The site on small ribosomal subunit protein uS8 from Candidatus Liptonbacteria bacterium posed a mixed chemical problem. Exposed leucine and aromatic side chains lay among lysine, arginine, aspartate and open stretches of backbone, much of it in loops, so a binder had to cover greasy surface while satisfying polar groups of both charges. Every structure and outcome described here was computed, and no binding was measured.

The target sequence: MYYDLLPKIKNAVLARKASLIVPFSRMNFEVAKVLVKGKYLRDVQKKVINRHNFLEIKIAYLDNQPFLTNFKIFSKPSRHIYVNYRELRSVRNGYGLAILSTPKGILDNREAKKNKVGGEYLFEVW

The starting binder, a nanobody: QVQLVESGGGLVQPGGSLRLSCAASGITLSDNLYGWYRQAPGKQRELVARSLRNGGLRYADSVKGRFTISRDNDKSTVYLQMNSLKPEDTAVYYCNIVDLEVPYGPYERSWGQGTQVTVSS

The two are predicted to dock like this:
């Protein structure tokens, strides 16, 4: 789940790693793909190692500075936060991204607003 | 095609000021990253100042407090205000735009041809 994935990504960034490998999940794969599209990650690929599925996540840097510096989790197993697309605001004055689970899939806040869909507000990155 | 044209360089005395401009065409600034780099003769190109993905700015230690990077999205122009210039600031200054809207990889970089800044007594 993303609440386990995001800390692992942040730790890899703090250690200045080029990539990390995590167990595959469809949710984590869809989340990572949205972060790649948002240019917070460089790439994500599904890998098979010893008959088990993994994700290889490549971290994005520019002149040794990471594009993804932090995150904030909003929806947790104990509490789910739902929003209408009209309630979506820019994140950190346009310098961040929110990730939602919607009927049209995992979307960032810009795509969710463009497609006029609301959903579960998962986390923000910046 | 992204094109970057720097201007505003020249000869200035120590303690003087210059304002560099970089006119960008073929790209929007509001969704992308921008920066200034410099290269003195016989040295590698080095970061002077740039925008960060999180909305912050980064300056080289040697220019902090003296240089200010900014932009005007409506004019598609990036600026570098250089104050309290020193002889060690002498270099060719290059504008850089990082295009985050490319379909492959995290980004593509575009560079101008540079503008000479010379600080001499």
């Amino acid at each position: 789940m993303y609440y386990d994935l995001l800390p692992k990504i942040k730790n890899a960034v703090l250690a200045r790693k080029a990539s990390l490998i995590v167990p595959f999940s469809r949710m984590n794969f869809e989340v990572a793909k949205v972060l790649v599209k948002g240019k917070y990650l460089r790439d994500v690929q599904k890998k098979v190692i010893n008959r088990h599925n993994f994700l290889e996540i490549k971290i994005a840097y520019l002149d040794n500075q990471p594009f993804l510096t932090n995150f904030k989790i909003f929806s947790k197993p104990s509490r789910h936060i739902y929003v209408n697309y009209r309630e979506l605001r820019s994140v950190r004055n346009g310098y961040g991204l929110a990730i939602l689970s919607t009927p049209k899939g995992i979307l960032d806040n810009r795509e969710a607003k463009k497609n006029k869909v609301g959903g579960e507000y998962l986390f923000e990155v910046w | 095609q992204v094109q970057l044209v720097e201007s505003g360089g020249g000869l200035v005395q120590p303690g003087g000021s210059l304002r560099l401009s970089c006119a960008a065409s073929g790209i929007t600034l509001s969704d992308n990253l921008y920066g200034w780099y410099r290269q003195a003769p016989g040295k590698q190109r080095e970061l002077v100042a740039r925008s960060l993905r999180n909305g912050g700015l980064r300056y080289a230690d040697s220019v902090k407090g003296r240089f200010t990077i900014s932009r005007d999205n409506d004019k598609s122009t990036v600026y570098l205000q250089m104050n309290s210039l020193k002889p060690e600031d002498t270099a060719v200054y290059y504008c850089n735009i990082v295009d985050l809207e490319v379909p492959y990889g995290p980004y593509e970089r575009s560079w101008g041809q540079g503008t000479q800044v010379t600080v001499s007594s």

Residues are numbered sequentially along each chain, without an antibody numbering scheme. A script chose the mutations, and each step was built on the running best and compared with it.

The first step combined G105E and Y107E in the binder's CDR3. G105 had made a backbone hydrogen bond to target K39, while Y107 had bonded to the backbone of target Y61 and rested against L62 and F67. The pair was predicted to impair binding. E107 formed a salt bridge with target R42, E105 found no lasting partner, and contacts shifted elsewhere. The new charge pair probably could not repay the lost aromatic packing.

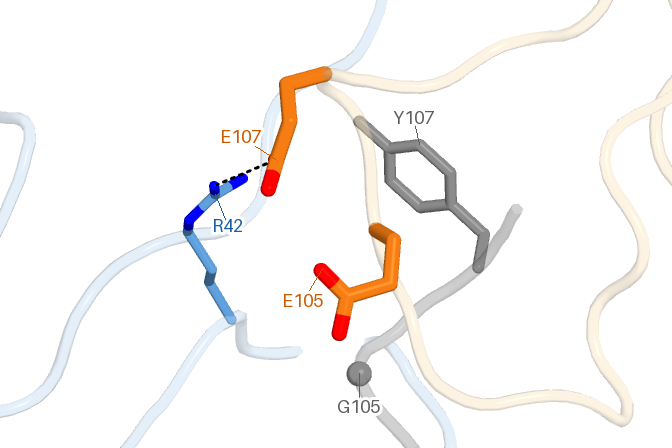
Y107E and G105E near target R42, with the old binder laid onto the new pose, old side chains in gray, new ones in orange and target residues in blue. Throughout, dashed lines are the polar contacts of just the one model drawn; the text goes by what most predictions agree on, which may be fewer bonds.

R50D in CDR2 came next, with R109K in CDR3. Both arginines had leaned on target L62, and R109 had also paired with target D63. Predicted affinity was far lower, and the complex could not be modelled reliably. An aspartate near D63 may have been repelled, though the two mutations were not separated.

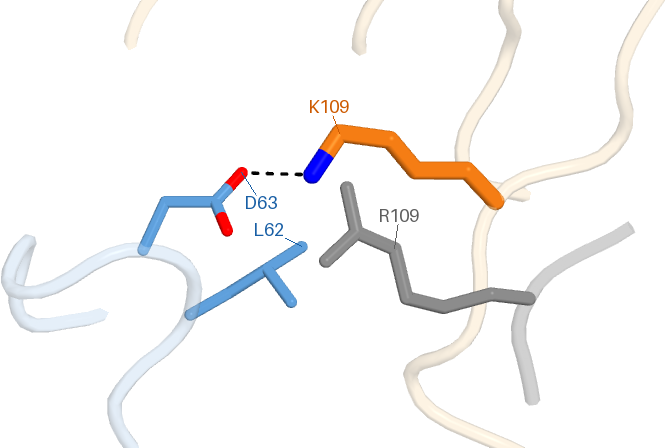
R109K beside target L62 and D63.

The following step made CDR2 more hydrophobic through R50L, N54I and G55F. The original residues had, respectively, packed against target L62, packed against W126 and grazed Y95. This was predicted to be severely damaging. No dependable binding mode emerged, leaving it unclear whether added bulk or lost polarity mattered more.

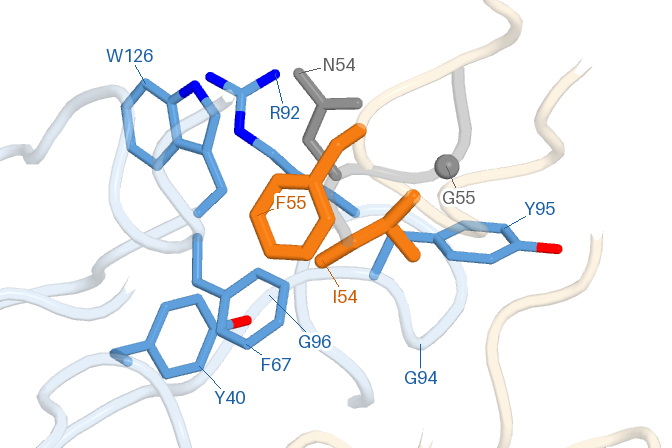
N54I and G55F, laid onto the earlier pose, among target residues including Y95 and W126.

Y104T and Y107I replaced two CDR3 tyrosines. Y104 had lacked a stable partner, whereas Y107 had engaged target Y61, L62 and F67. Predicted affinity was lower. T104 only brushed target K39, I107 kept just the F67 contact, and binder P106 came away from target R42. Isoleucine was probably too small to cover the patch as a ring did.

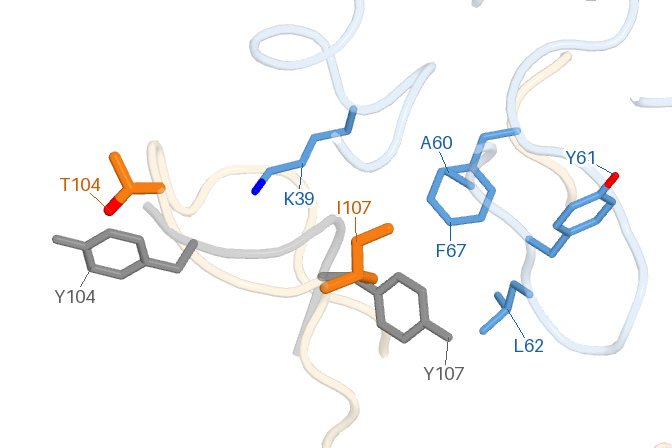
Y107I and Y104T with target K39, A60, Y61, L62 and F67.

Y104D was then tried alone, at a position that had made no consistent contact. It was predicted to improve binding and became the running best. The aspartate had no regular partner either, so the contacts did not explain the gain. A longer-range attraction to target K39 and R42 was one possibility.

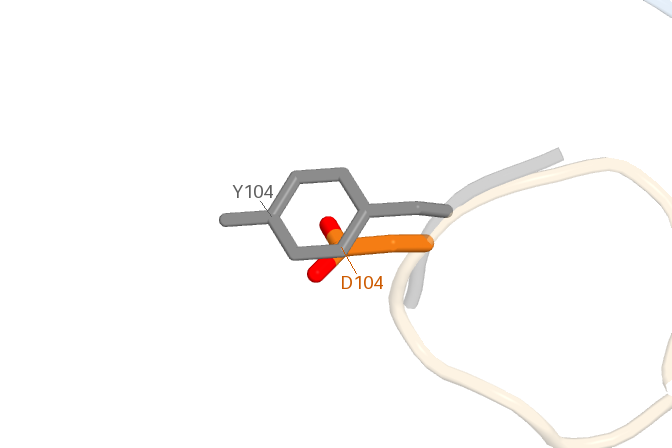
Y104D, with no target residue close enough to be drawn.

On that background came R53L in CDR2, with P106E and Y107W in CDR3. R53 had bonded to the backbone of target G38 and K39 and lain against K39, Y40 and F67. P106 had touched target R42, and Y107 had held its place at Y61, L62 and F67. The combination was predicted to impair binding greatly, and gave no trustworthy pose. Leucine could not supply arginine's hydrogen bonds, but this step alone could not assign the blame.

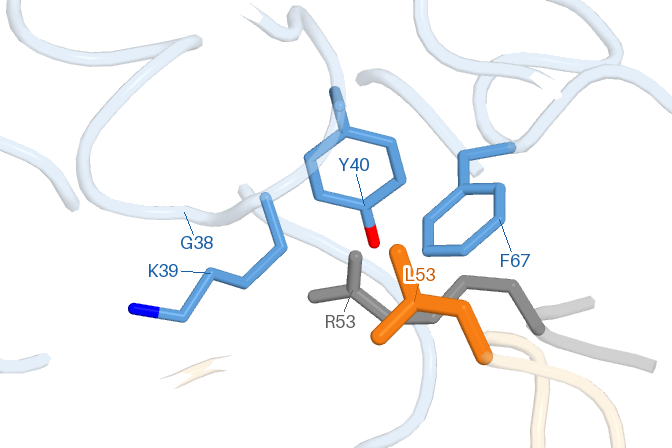
R53L with target G38, K39, Y40 and F67.

Y107W by itself exchanged the tyrosine at target Y61, L62 and F67 for a larger ring. It was predicted to be tolerated, with about the same affinity, and was not carried forward. W107 lay against target A60 and F67 without the bond to Y61, while binder R50 gained a salt bridge to target D63 and binder R53 stopped packing against target K39. Gains and losses apparently balanced.

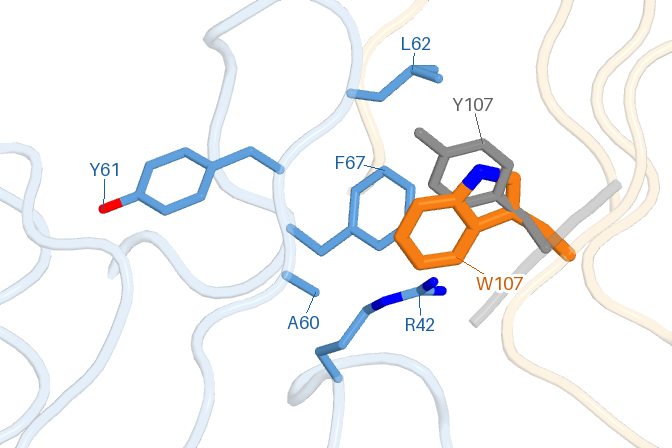
Y107W among target R42, A60, Y61, L62 and F67.

The next step paired Y107W with P106E, again altering the tyrosine over target L62 and F67 and the proline against R42. This was predicted to be advantageous, and both mutations joined the running best. E106 made a salt bridge with target R42 and a backbone hydrogen bond to K39, while W107 covered R42, A60 and F67. Binder R53 traded its contacts with target K39 for a bond to Y40, binder N54 bonded to target T69, and the backbone of D104 replaced that of G105 at target K39.

Since tryptophan alone had been neutral, the glutamate likely supplied the gain, at least alongside W107. This design also differed from the earlier triple mutant only in retaining R53, which implicated R53L in that loss.

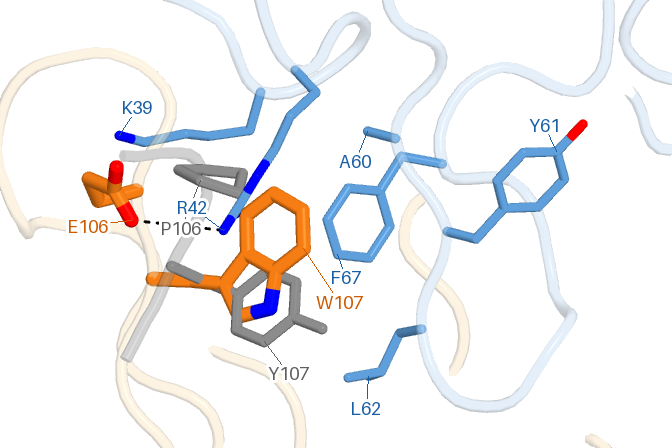
Y107W and P106E with target K39, R42, A60, Y61, L62 and F67.

N54V changed the CDR2 asparagine that now bonded to target T69 and sat against W126. Predicted affinity was much lower. Valine made only glancing contact with T69, Y95 and W126, and the bonds from binder R53 to target Y40 and binder R71 to target Y95 disappeared. The amide seemed to position its neighbours as well as itself.

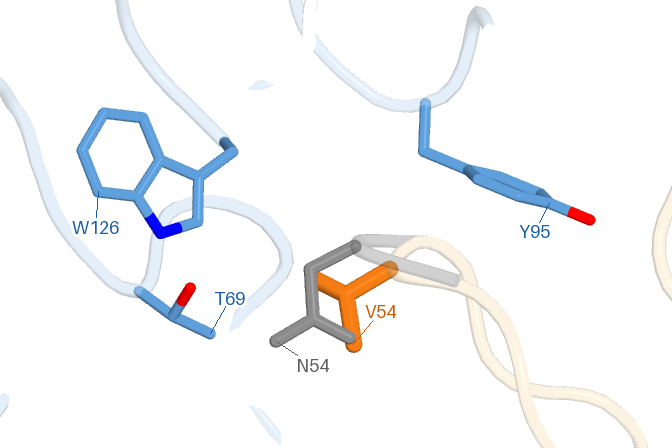
N54V with target T69, Y95 and W126.

R53V shortened the CDR2 arginine that had bonded to target Y40 and the G38 backbone while lying along Y40 and F67. It was predicted to be highly damaging, and no credible complex resulted. Like leucine, valine presumably lacked both the reach and the hydrogen-bond donors this position needed.

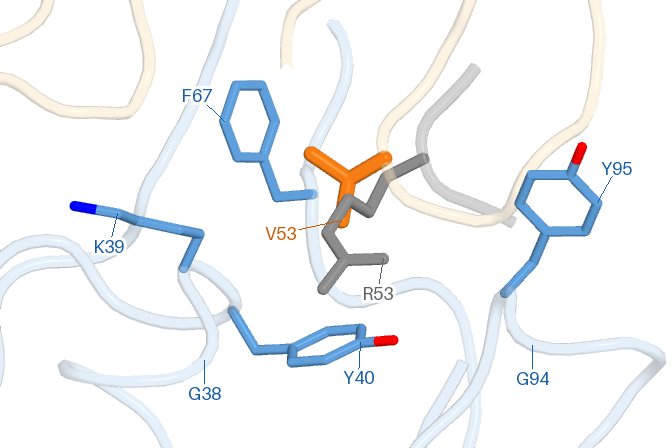
R53V near target residues including G38, Y40 and F67.

D104Y restored the original CDR3 tyrosine and was accompanied by R109S. The D104 backbone had bonded to target K39, and R109 had contacted target L62 and D63. Together they were predicted to impair binding sharply. Y104 settled against target R42, S109 had no persistent contact, and binder E106 lost its backbone bond to K39. Undoing the earlier gain at position 104 probably contributed, but the serine's share was unknown.

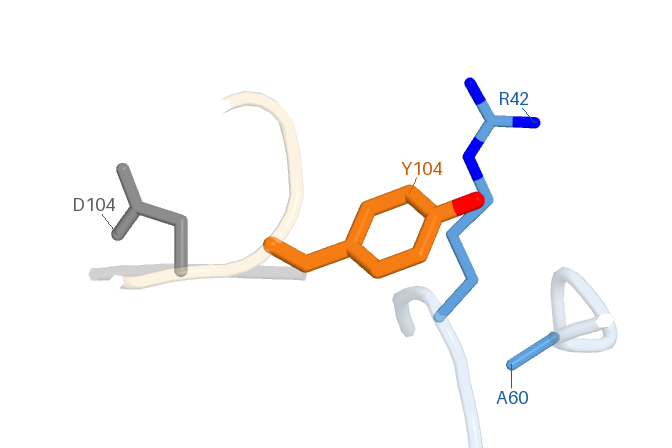
D104Y near target R42 and A60, with the old binder laid onto the new pose.

N54T and G105S put small hydroxyl side chains into CDR2 and CDR3. N54 had engaged target T69 and W126, and the G105 backbone had bonded to target R42. Predicted affinity was far lower, with no reliable placement of the binder. Threonine may have been a poor geometric substitute for the amide, or the loop may have needed glycine's flexibility.

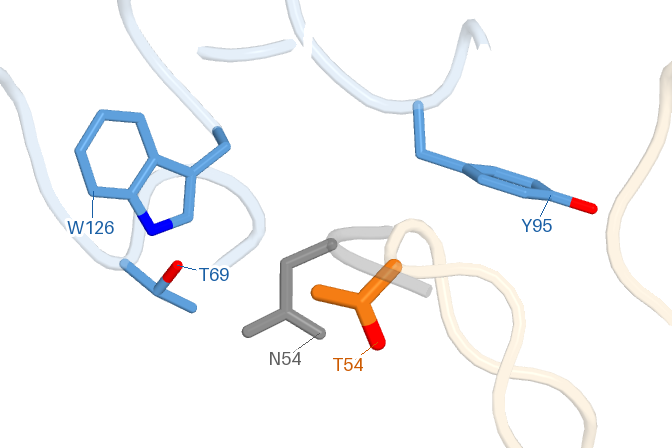
N54T beside target T69, Y95 and W126.

R53M and N54F then changed adjacent CDR2 residues, the arginine at target G38, Y40 and F67 and the asparagine at T69 and W126. The pair was predicted to be strongly damaging, and the binding mode became uncertain. Methionine offered length and phenylalanine a ring, but neither could plausibly replace the side-chain hydrogen bonds.

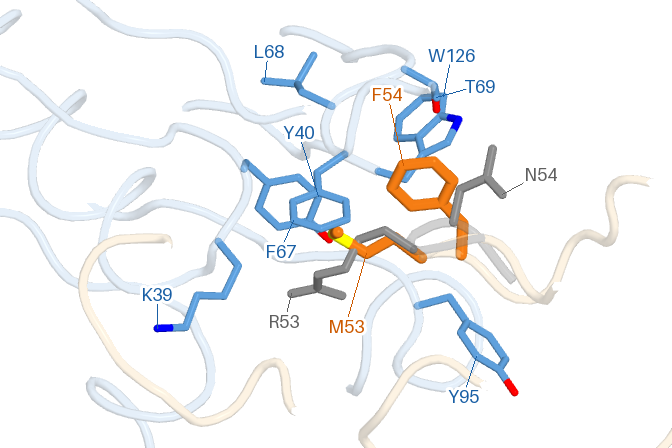
R53M and N54F, laid onto the earlier pose, near target residues including Y40, T69 and W126.

N54W and G105W introduced tryptophans where the asparagine had met target T69 and W126 and the glycine backbone had met R42. These were predicted to impair binding heavily, and no convincing pose was found. Crowding at either position was a reasonable suspicion.

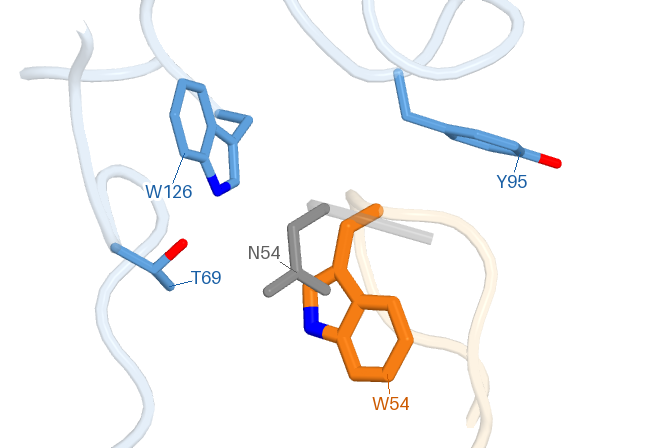
N54W with target T69, Y95 and W126.

R58L in CDR2 was combined with V98A and R109E in CDR3. R58 had rested on target Q65, V98 on L62, and R109 on L62 while pairing with D63. Predicted affinity was higher, and all three entered the running best. L58 kept the Q65 contact, A98 and E109 only skimmed L62, and binder W107 gained packing against target Y61. The contacts explained little of this gain, and no single mutation could be credited. The R109 salt bridge was evidently dispensable in this combination.

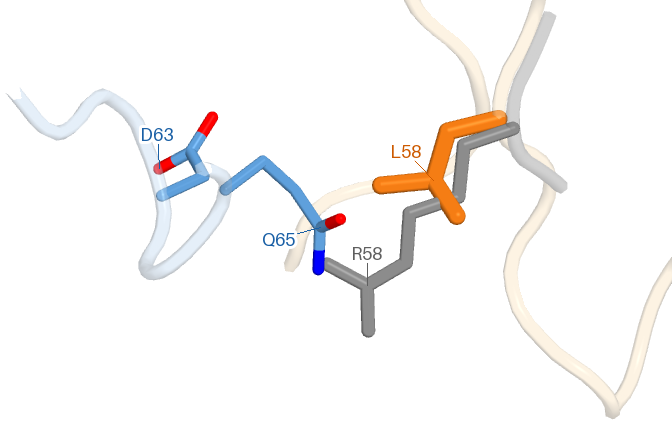
R58L beside target D63 and Q65.

That design was the overall best, carrying R58L, V98A, Y104D, P106E, W107 in place of Y107, and R109E. Its interface was modelled with confidence, and its predicted affinity was far higher than the start's.

Its sequence: QVQLVESGGGLVQPGGSLRLSCAASGITLSDNLYGWYRQAPGKQRELVARSLRNGGLLYADSVKGRFTISRDNDKSTVYLQMNSLKPEDTAVYYCNIADLEVPDGEWEESWGQGTQVTVSS

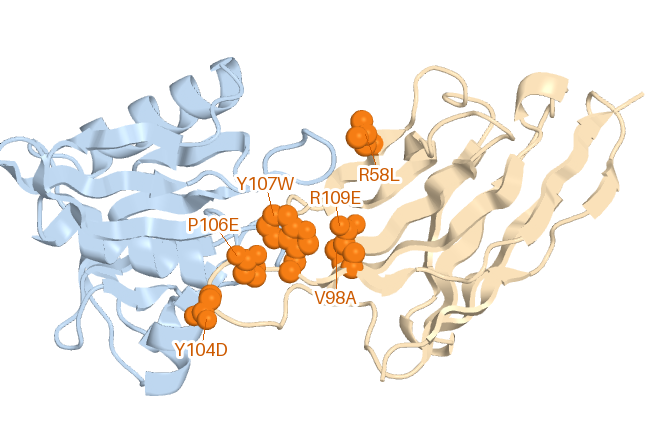
The whole final complex, with the target in pale blue, the binder in pale orange and side chains that differ from the start as orange spheres.

The predictions favored a binder with precise polar contacts around an aromatic centre. In CDR2, that meant arginine at 53, reaching target G38 and Y40, and asparagine at 54, between target T69 and W126. Every design that replaced either fared much worse, although only R53L, R53V and N54V were isolated. In CDR3, they favored tyrosine or tryptophan at 107 over target F67, glutamate at 106 facing target R42, and aspartate at 104.

Binder L33 and L100 also covered target F67, binder Y37 and R50 met target D63, and binder R71 bonded to target Y95. Of these only R50 was varied, and the case for keeping it, like that for G105, rested on combined mutations. Positions 58, 98 and 109 had room for change as a group. The predictions argued against hydrophobic replacements at 53 and 54 and, less directly, against giving up the ring at 107.